Q: The target is a DUF1273 domain-containing protein from Eubacteriales: MERETTCCFTGHRPDKLPWGEQEEDPRCLALKRKLADALERAFQDGYRHFISGMARGADLYFAEAVLKLRESYPEITLEGARPYEGQASGWPAAEQQRYWKILDQCNYETLVQHRYNRGCMMRRNRYMVDRSKRIIVVYDGGPGGGTAQTLSYAMKQGLEQEILPVE

The starting antibody Fv, numbered sequentially along each chain, is: VH: QVQLVQSGAEVKKPGSSVKVSCKASGYTFTSYFMHWVRQAPGQGLEWIGVIDPKYGGTAYNQKFKGRATITADKSTSTAYMELSSLRSEDTAVYYCARDTYSPVSGEDTDGVWGQGTLVTVSS VL: QIQLTQSPSSLSASVGDRVTITCSASSSSNDFYWYQQKPGKAPKAWIYKTSNLQSGVPSRFSGSGSGTDYTLTISSLQPEDFATYYCQQLGNGEYTFGGGTKVEIK

A model of the two together, with the target as the first chain:
């Protein structure tokens, strides 16, 4: 896939989202609307390939929003970038089913490494950023954490940023 | 002159379903979420749920999940709320209400409510 | 679930009185809304995001609060202010309304 038309995503896990796991919260619906609008803009700007890190929380919202947009624009492709084979193995059963359902629908699946180690999440994040021209970020503005680190790296690499604040 | 105009009153038997409509005019229908709220006689307000009319996403009060279905038709600028398995305690005035917040602009505006639809469930 | 405790449930006051209605949430919130409802009518949006008056709301109305405690104040009560007032916030994954405060003019 060409870097010039590739958009990746980074965002908070449930522990940093105001609604946690409660996706029926209207604030979650508002975020999903912002994601859908951001993806529509990315498509109109010429982006065709989208990469999710497949983490619990916003990464899955993003992946599902890409799959929905692909129904309208079949030239869109989704890639699931997995940091290691066991990424979802400790998740609740419904979330594991959601994870595999998304991956079954991906155009591409990239396994960054087979086994977990401390650096696997960072390597996955760098894989996505290095192959992308734009990054969409679901971010609360707080210092530290994986989302902040990935955004910092993306800025250093010159990616266009679209930040969707969590309110 | 933003307006929300709802369908007329309905009388229903227990166990049946009702579908209330809410036609919006005077603004861009897909720019604001639409809420449904009910008020039983002599009681306060109870939130049922909300829809994003652009993409069809919904969120529901857990009390109504499985019985309430909120939909929108962009082509007619109309939102719908259907409540199934009706009981006498579902007798209420049902309102549609436009959210004050727009996720498109990120800014708040005036809230607008429909005139209400009385649904009577007689046993 | 977040509970909104609205006080008082009713009150009677004279024209010109200062009236304060309180609403307490069981947990902290950043956004708070107020609605006015007259008998037989749909509710009207009145105050949004704690302190912002909707269009056409008289300046004698004000809203304030932070954290868990919020107020609606009428600085000089008028006869047309007879109504029931409801507070609202987003709590625990759903919008929640207070029980209402009926304001009666003596």
């Amino acid at each position: 896939m060409e870097r010039e038309t590739t958009c990746c995503f980074t965002g908070h896990r449930p522990d940093k989202l105001p609604w946690g796991e409660q996706e029926e919260d209207p604030r979650c619906l508002a975020l999903k609307r912002k994601l859908a609008d951001a993806l529509e803009r990315a498509f109109q700007d010429g982006y065709r390939h989208f990469i999710s890190g497949m983490a619990r929380g916003a990464d899955l919202y993003f992946a599902e929003a890409v799959l929905k947009l692909r129904e309208s624009y079949p030239e869109i492709t989704l890639e699931g970038a997995r940091p290691y084979e066991g990424q979802a193995s400790g998740w609740p059963a419904a979330e594991q089913q959601r994870y595999w359902k998304i991956l079954d629908q991906c155009n591409y699946e990239t396994l960054v490494q087979h086994r977990y180690n401390r650096g696997c999440m960072m390597r996955r994040n760098r894989y996505m950023v290095d192959r992308s021209k734009r990054i969409i970020v679901v971010y609360d503005g707080g210092p530290g954490g994986g989302t902040a680190q990935t955004l910092s790296y993306a800025m250093k690499q010159g990616l266009e940023q679209e930040i969707l604040p969590v309110e | 002159q933003v307006q929300l105009v709802q369908s007329g009153a309905e009388v229903k038997k227990p166990g049946s379903s009702v579908k209330v409509s809410c036609k919006a005019s005077g603004y861009t229908f897909t720019s604001y979420f639409m809420h449904w709220v009910r008020q039983a006689p002599g009681q306060g307000l109870e939130w049922i749920g909300v829809i994003d009319p652009k993409y069809g996403g919904t969120a529901y009060n857990q009390k109504f999940k499985g019985r309430a279905t909120i939909t929108a038709d962009k082509s007619t600028s109309t939102a719908y709320m259907e409540l199934s398995s009706l009981r006498s305690e579902d007798t209420a005035v049902y309102y549609c209400a436009r959210d004050t917040y727009s996720p498109v602009s990120g800014e708040d505006t005036d809230g607008v409510w429909g005139q209400g639809t009385l649904v009577t469930v007689s046993s | 679930q977040i509970q909104l405790t609205q006080s008082p449930s009713s009150l009677s006051a004279s024209v010109g009185d200062r009236v304060t209605i309180t609403c307490s949430a069981s947990s902290s919130s950043n956004d708070f809304y107020w609605y006015q409802q007259k008998p037989g009518k749909a509710p009207k949006a009145w105050i949004y995001k704690t302190s912002n008056l909707q269009s056409g709301v008289p300046s004698r109305f004000s809203g304030s609060g932070s954290g868990t405690d919020y107020t609606l104040t009428i600085s000089s009560l008028q006869p047309e202010d007879f109504a029931t007032y409801y507070c609202q916030q987003l709590g625990n994954g759903e919008y929640t309304f207070g029980g209402g405060t009926k304001v009666e003019i003596k």

A: All structures and outcomes here are computed predictions, plausible but unconfirmed by measurement.

Q: With H: and L: marking the binder's heavy and light chains, and target residues unprefixed, what do H:threonine 58 to leucine and L:glycine 93 to histidine do?

A: H:Thr58 grazes Leu29, and the L:Gly93 backbone hydrogen-bonds to Asp25. Predicted affinity falls sharply, and no reliable pose emerges. Histidine may crowd that close backbone contact, though either mutation could be responsible.

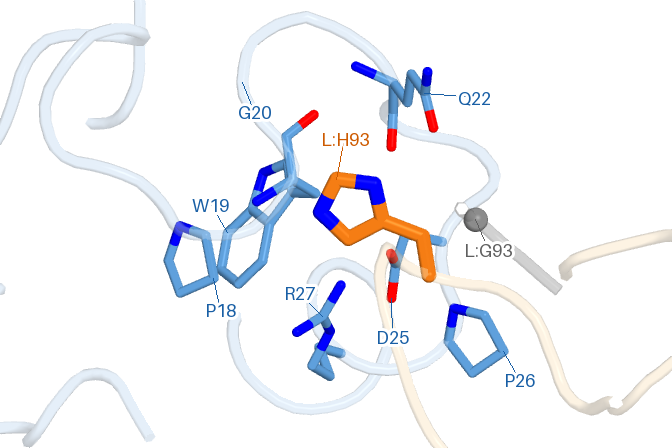
L:glycine 93 to histidine is overlaid on the earlier pose near Asp25, Pro26 and Arg27, with the old residue gray, the new orange and the target blue. Only one of the repeated predictions is pictured each time, with dashes for its possible hydrogen bonds; the text follows the consensus of the predictions, so the two can differ.

Q: What about H:tyrosine 101 to histidine with L:leucine 90 to aspartate?

A: H:Tyr101 brushes Lys34 and Glu167, while L:Leu90 rests against Pro26 and Arg27. This mutant is expected to be a much weaker binder, and its placement is uncertain. A charge against the nonpolar proline ring is plausibly costly, but the two effects are not separated.

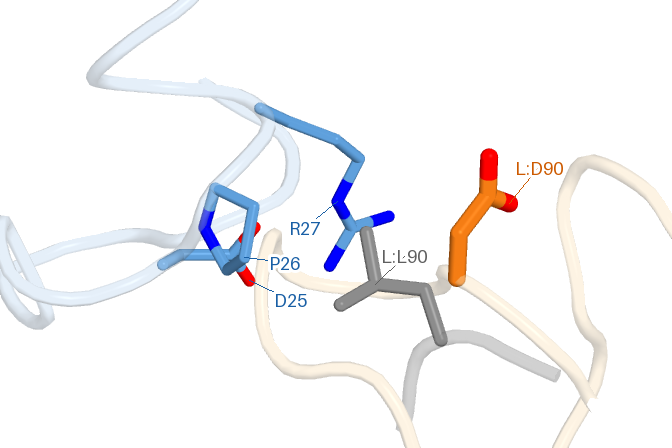
L:leucine 90 to aspartate is overlaid on the earlier pose beside Asp25, Pro26 and Arg27.

Q: And H:tyrosine 55 to tryptophan?

A: In CDR-H2, H:Tyr55 lies against the helical residues Arg33, Ala36 and Asp37, hydrogen-bonding to the last. Predicted affinity falls steeply, leaving no dependable pose. Tryptophan lacks the hydroxyl and probably cannot reproduce tyrosine's fit.

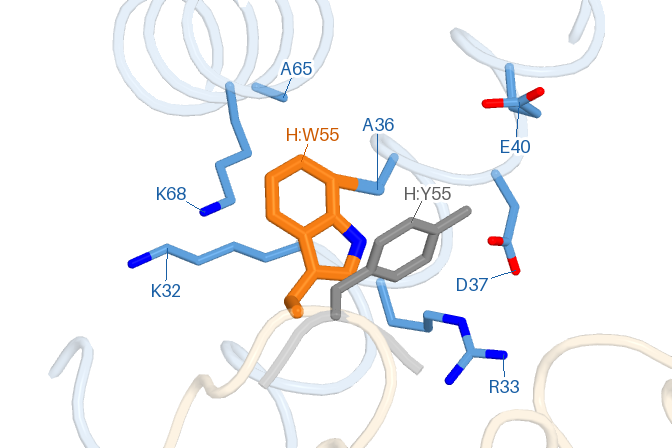
H:tyrosine 55 to tryptophan is shown with Arg33, Ala36 and Asp37.

Q: How do H:valine 104 to threonine and L:asparagine 92 to lysine fare?

A: H:Val104 lightly contacts Arg33 and Asp37, and L:Asn92 just reaches Gln22. Predicted affinity is essentially unchanged, so the starting sequence remains the working design. H:Thr104 hydrogen-bonds to Arg33, L:Lys92 skims Asp25 and Arg27, and L:Asp31 now sits near the similarly charged Glu167. That repulsion may offset the new bond.

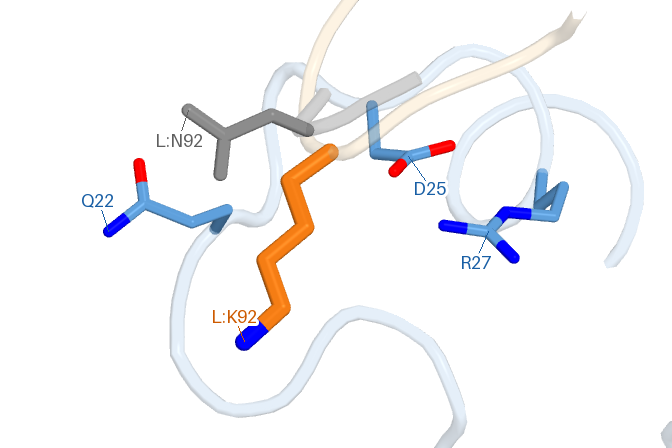
L:asparagine 92 to lysine is shown with Gln22, Asp25 and Arg27.

Q: What happens with H:glycine 57 to tyrosine and H:alanine 59 to arginine?

A: H:Gly57 grazes Leu29, and H:Ala59 nestles against Glu24 and Pro26. A far weaker binder is expected, with no clear docking arrangement. Two large side chains may overfill the space between CDR-H2 and the target.

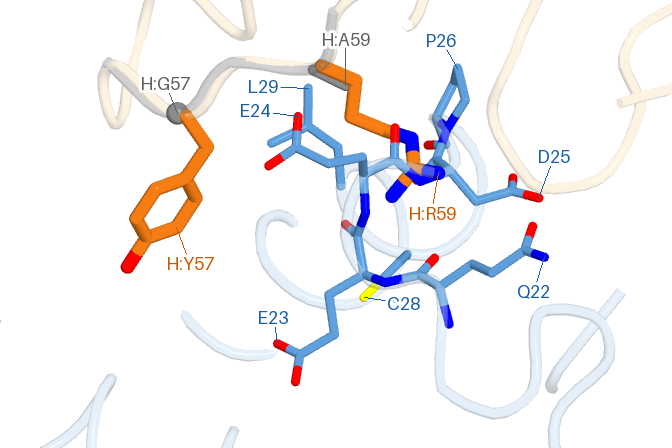
H:glycine 57 to tyrosine and H:alanine 59 to arginine are overlaid on the earlier pose near Glu24, Pro26 and Leu29.

Q: And H:serine 31 to leucine with H:tyrosine 55 to glutamate?

A: H:Ser31 only brushes Arg33, whereas H:Tyr55 spans Arg33, Ala36 and Asp37. Predicted affinity falls heavily, and the pose is unresolved. Glutamate would remove the ring and bring negative charge toward Asp37, a likely penalty, although the leucine may contribute.

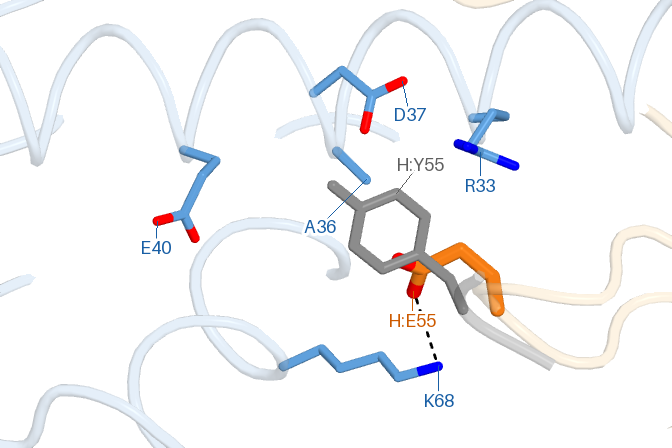
H:tyrosine 55 to glutamate appears with Arg33, Ala36, Asp37 and Glu40.

Q: What does H:phenylalanine 33 to tyrosine do?

A: H:Phe33, in CDR-H1, covers Leu29, Ala30 and Arg33. The mutant is expected to be a much weaker binder and cannot be placed reliably. Only a hydroxyl is added, suggesting that this largely nonpolar patch has no room or partner for it.

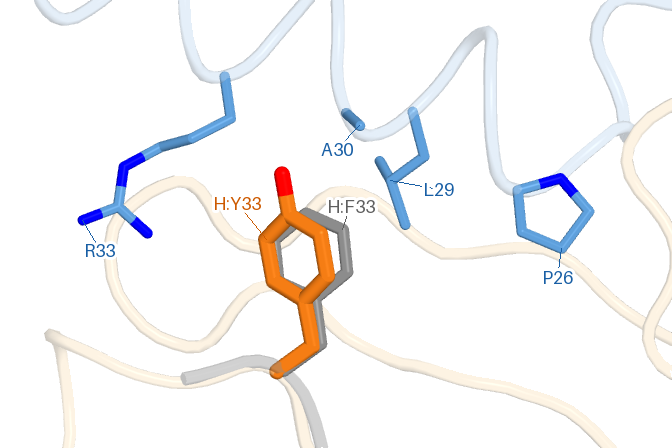
H:phenylalanine 33 to tyrosine is overlaid on the earlier pose beside Leu29, Ala30 and Arg33.

Q: What about H:serine 105 to leucine?

A: H:Ser105, in CDR-H3, makes no lasting contact with the target. Predicted affinity rises, and this becomes the working design. Leucine makes no lasting contact either, so the contacts do not explain the gain.

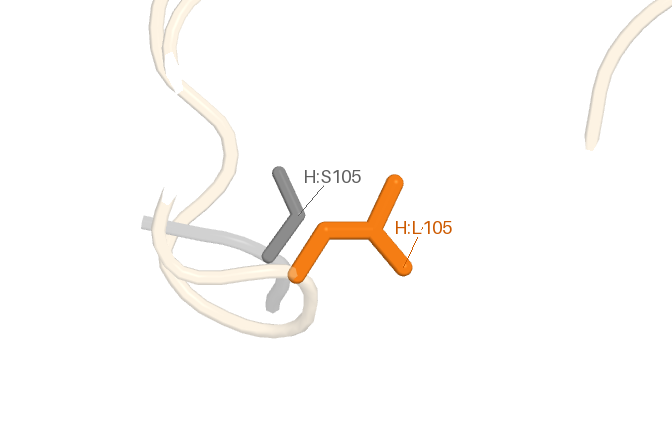
H:serine 105 to leucine is shown with no target residue near enough to draw.

Q: How about H:proline 103 to phenylalanine with L:asparagine 30 to glycine?

A: H:Pro103 leans on Arg33 and Lys34, while L:Asn30 has no consistent target partner. The mutant is expected to be a stronger binder, and both mutations join the working design. H:Phe103 lies against Pro26, Arg27 and Ala30, while L:Gly30 remains unengaged. Elsewhere, H:Tyr55 gains packing against Asp37, H:Ala59 shifts from Pro26 to Glu24, and the H:Tyr60 backbone bonds to Glu24. The aromatic ring may cover the helix better, but the credit belongs to the pair.

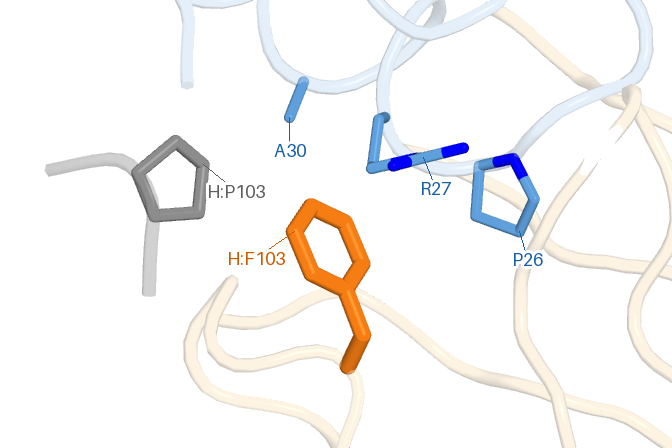
H:proline 103 to phenylalanine appears near Pro26, Arg27 and Ala30, with the old binder overlaid on the new pose.

Q: What follows from H:phenylalanine 33 to valine and H:threonine 58 to asparagine?

A: H:Phe33 still covers Leu29, Ala30 and Arg33, and H:Thr58 skims Glu24 and Leu29. Predicted affinity falls far below the working design's, with no trustworthy pose. Valine is probably too short to replace the ring, though the asparagine could also matter.

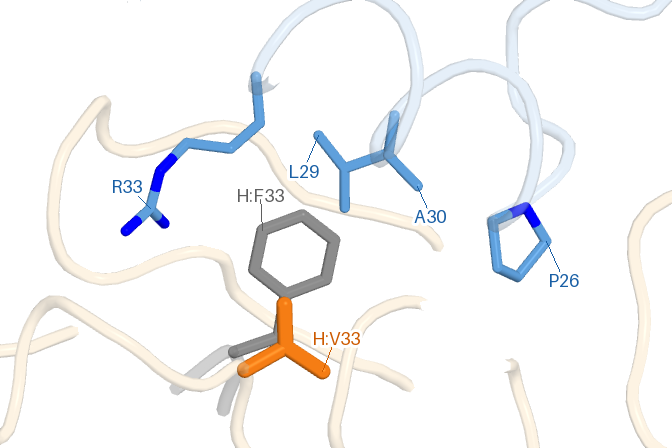
H:phenylalanine 33 to valine is shown with Leu29, Ala30 and Arg33.

Q: And H:phenylalanine 33 to isoleucine alone?

A: This replaces the same ring over Leu29, Ala30 and Arg33. A much weaker binder is expected. H:Ile33 holds no steady contact, although H:Tyr101 now meets Ala30. Together with tyrosine and valine, this suggests the site needs phenylalanine's flat shape as well as its nonpolar character.

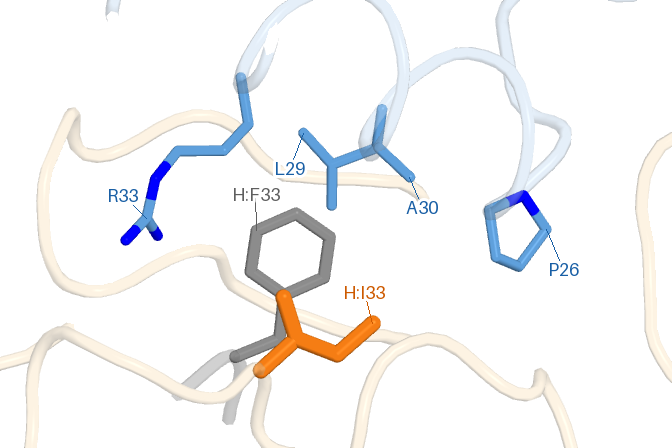
H:phenylalanine 33 to isoleucine is shown with Leu29, Ala30 and Arg33.

Q: What do H:threonine 30 to valine and H:aspartate 52 to glycine do?

A: Both original residues hold Arg33, H:Thr30 by a backbone hydrogen bond and H:Asp52 by packing and a salt bridge. Predicted affinity falls sharply, and no convincing pose remains. Losing the salt bridge seems the likelier cause, since valine could keep a backbone bond.

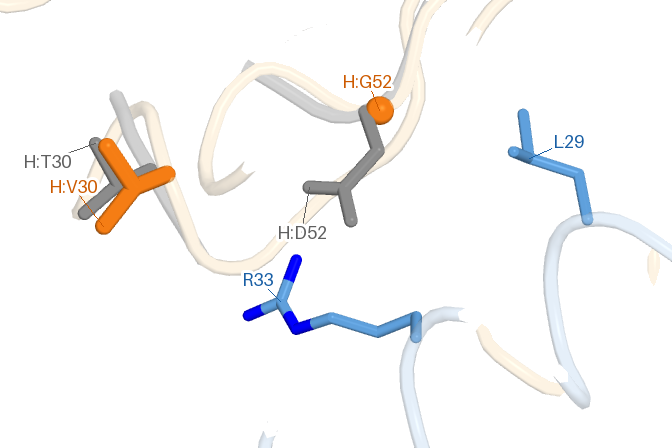
H:aspartate 52 to glycine and H:threonine 30 to valine are overlaid on the earlier pose near Leu29 and Arg33.

Q: And H:serine 102 to aspartate with L:glutamate 94 to threonine?

A: H:Ser102 has no persistent target contact, and L:Glu94 grazes Asp25. Predicted affinity rises, so the working design takes both. Neither new residue steadily touches the target. Packing appears between H:Ala59 and Pro26, H:Tyr101 and Lys34, and H:Phe103 and Arg33. Meanwhile, Glu24 loses its contacts with H:Ala59 and H:Tyr60, and Arg33 its hydrogen bond with H:Tyr101. Removing negative charge near Asp25 may help, but neither mutation is assessed alone.

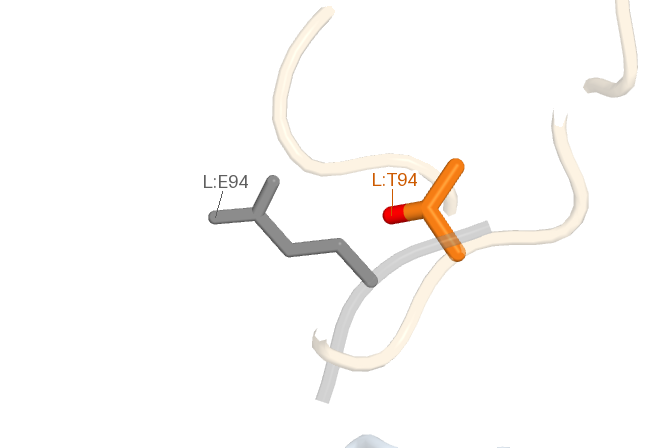
L:glutamate 94 to threonine is shown with no target residue within drawing distance.

Q: How do H:aspartate 52 to tyrosine and L:glycine 93 to isoleucine fare?

A: H:Asp52 forms its salt bridge with Arg33, and L:Gly93 its backbone bond with Asp25. The mutant is expected to be a far weaker binder. It docks differently, with H:Tyr52 against Leu29 and L:Ile93 against Pro26 and Arg27. This packing apparently cannot replace the two polar links.

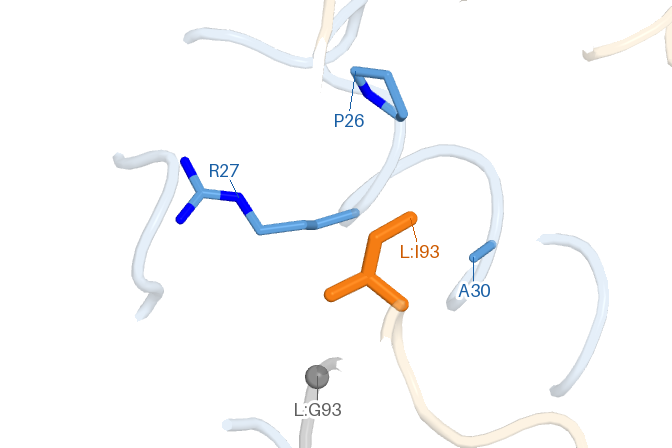
L:glycine 93 to isoleucine appears near Pro26, Arg27 and Ala30, with the old binder overlaid on the new pose.

Q: What about H:alanine 59 to phenylalanine?

A: H:Ala59 sits against Pro26. Predicted affinity falls, and the working design stays. H:Phe59 reaches Glu24, Asp25 and Pro26, but a bulky nonpolar ring may crowd the acidic loop or shield it from water.

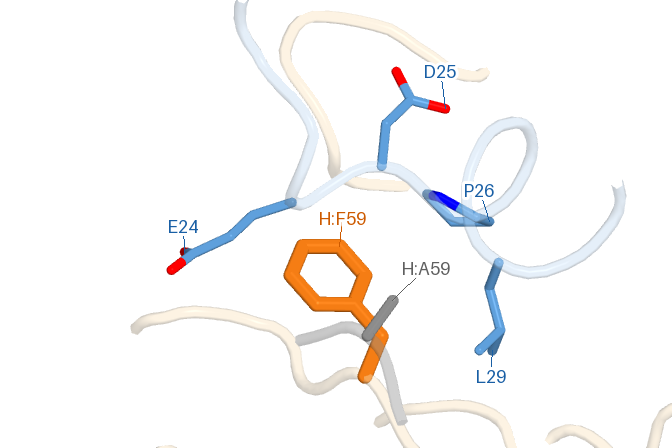
H:alanine 59 to phenylalanine is shown with Glu24, Asp25, Pro26 and Leu29.

Q: Which design comes out best overall?

A: The one combining H:serine 102 to aspartate, H:proline 103 to phenylalanine, H:serine 105 to leucine, L:asparagine 30 to glycine and L:glutamate 94 to threonine. It is expected to be a much stronger binder than the start, with a confidently modelled interface: VH: QVQLVQSGAEVKKPGSSVKVSCKASGYTFTSYFMHWVRQAPGQGLEWIGVIDPKYGGTAYNQKFKGRATITADKSTSTAYMELSSLRSEDTAVYYCARDTYDFVLGEDTDGVWGQGTLVTVSS VL: QIQLTQSPSSLSASVGDRVTITCSASSSSGDFYWYQQKPGKAPKAWIYKTSNLQSGVPSRFSGSGSGTDYTLTISSLQPEDFATYYCQQLGNGTYTFGGGTKVEIK

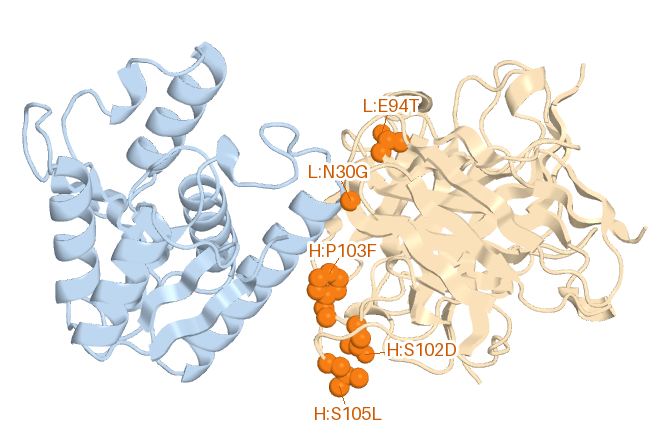
The final complex shows the target in pale blue, the binder in pale orange and the mutated side chains as orange spheres.

Q: What does this target want from a binder?

A: The predictions favor a grip centered on Arg33 and Pro26. Around Arg33, they keep an acid at H:Asp52, the backbone bond from H:Thr30, an unsubstituted aromatic ring at H:Phe33, and a ring with a hydroxyl at H:Tyr55, which joins H:Lys54 in holding Asp37. In the final pose, H:Phe103 covers Ala30, Arg33 and Lys34, with H:Tyr101 also against Lys34.

Pro26 suits the nonpolar and aromatic surround of H:Trp47, H:Val50, H:Ala59, L:Leu90 and L:Tyr95. Beside it, H:Lys65 pairs with Glu24 and the L:Gly93 backbone bonds to Asp25.

Single mutations argue against replacing H:Phe33 or enlarging H:Tyr55 or H:Ala59. Paired mutations warn, less directly, against removing H:Asp52, putting an acid at L:Leu90 or adding bulk at L:Gly93. The predictions favor preserving this core while varying CDR-H3, which is altered in every mutant that improves.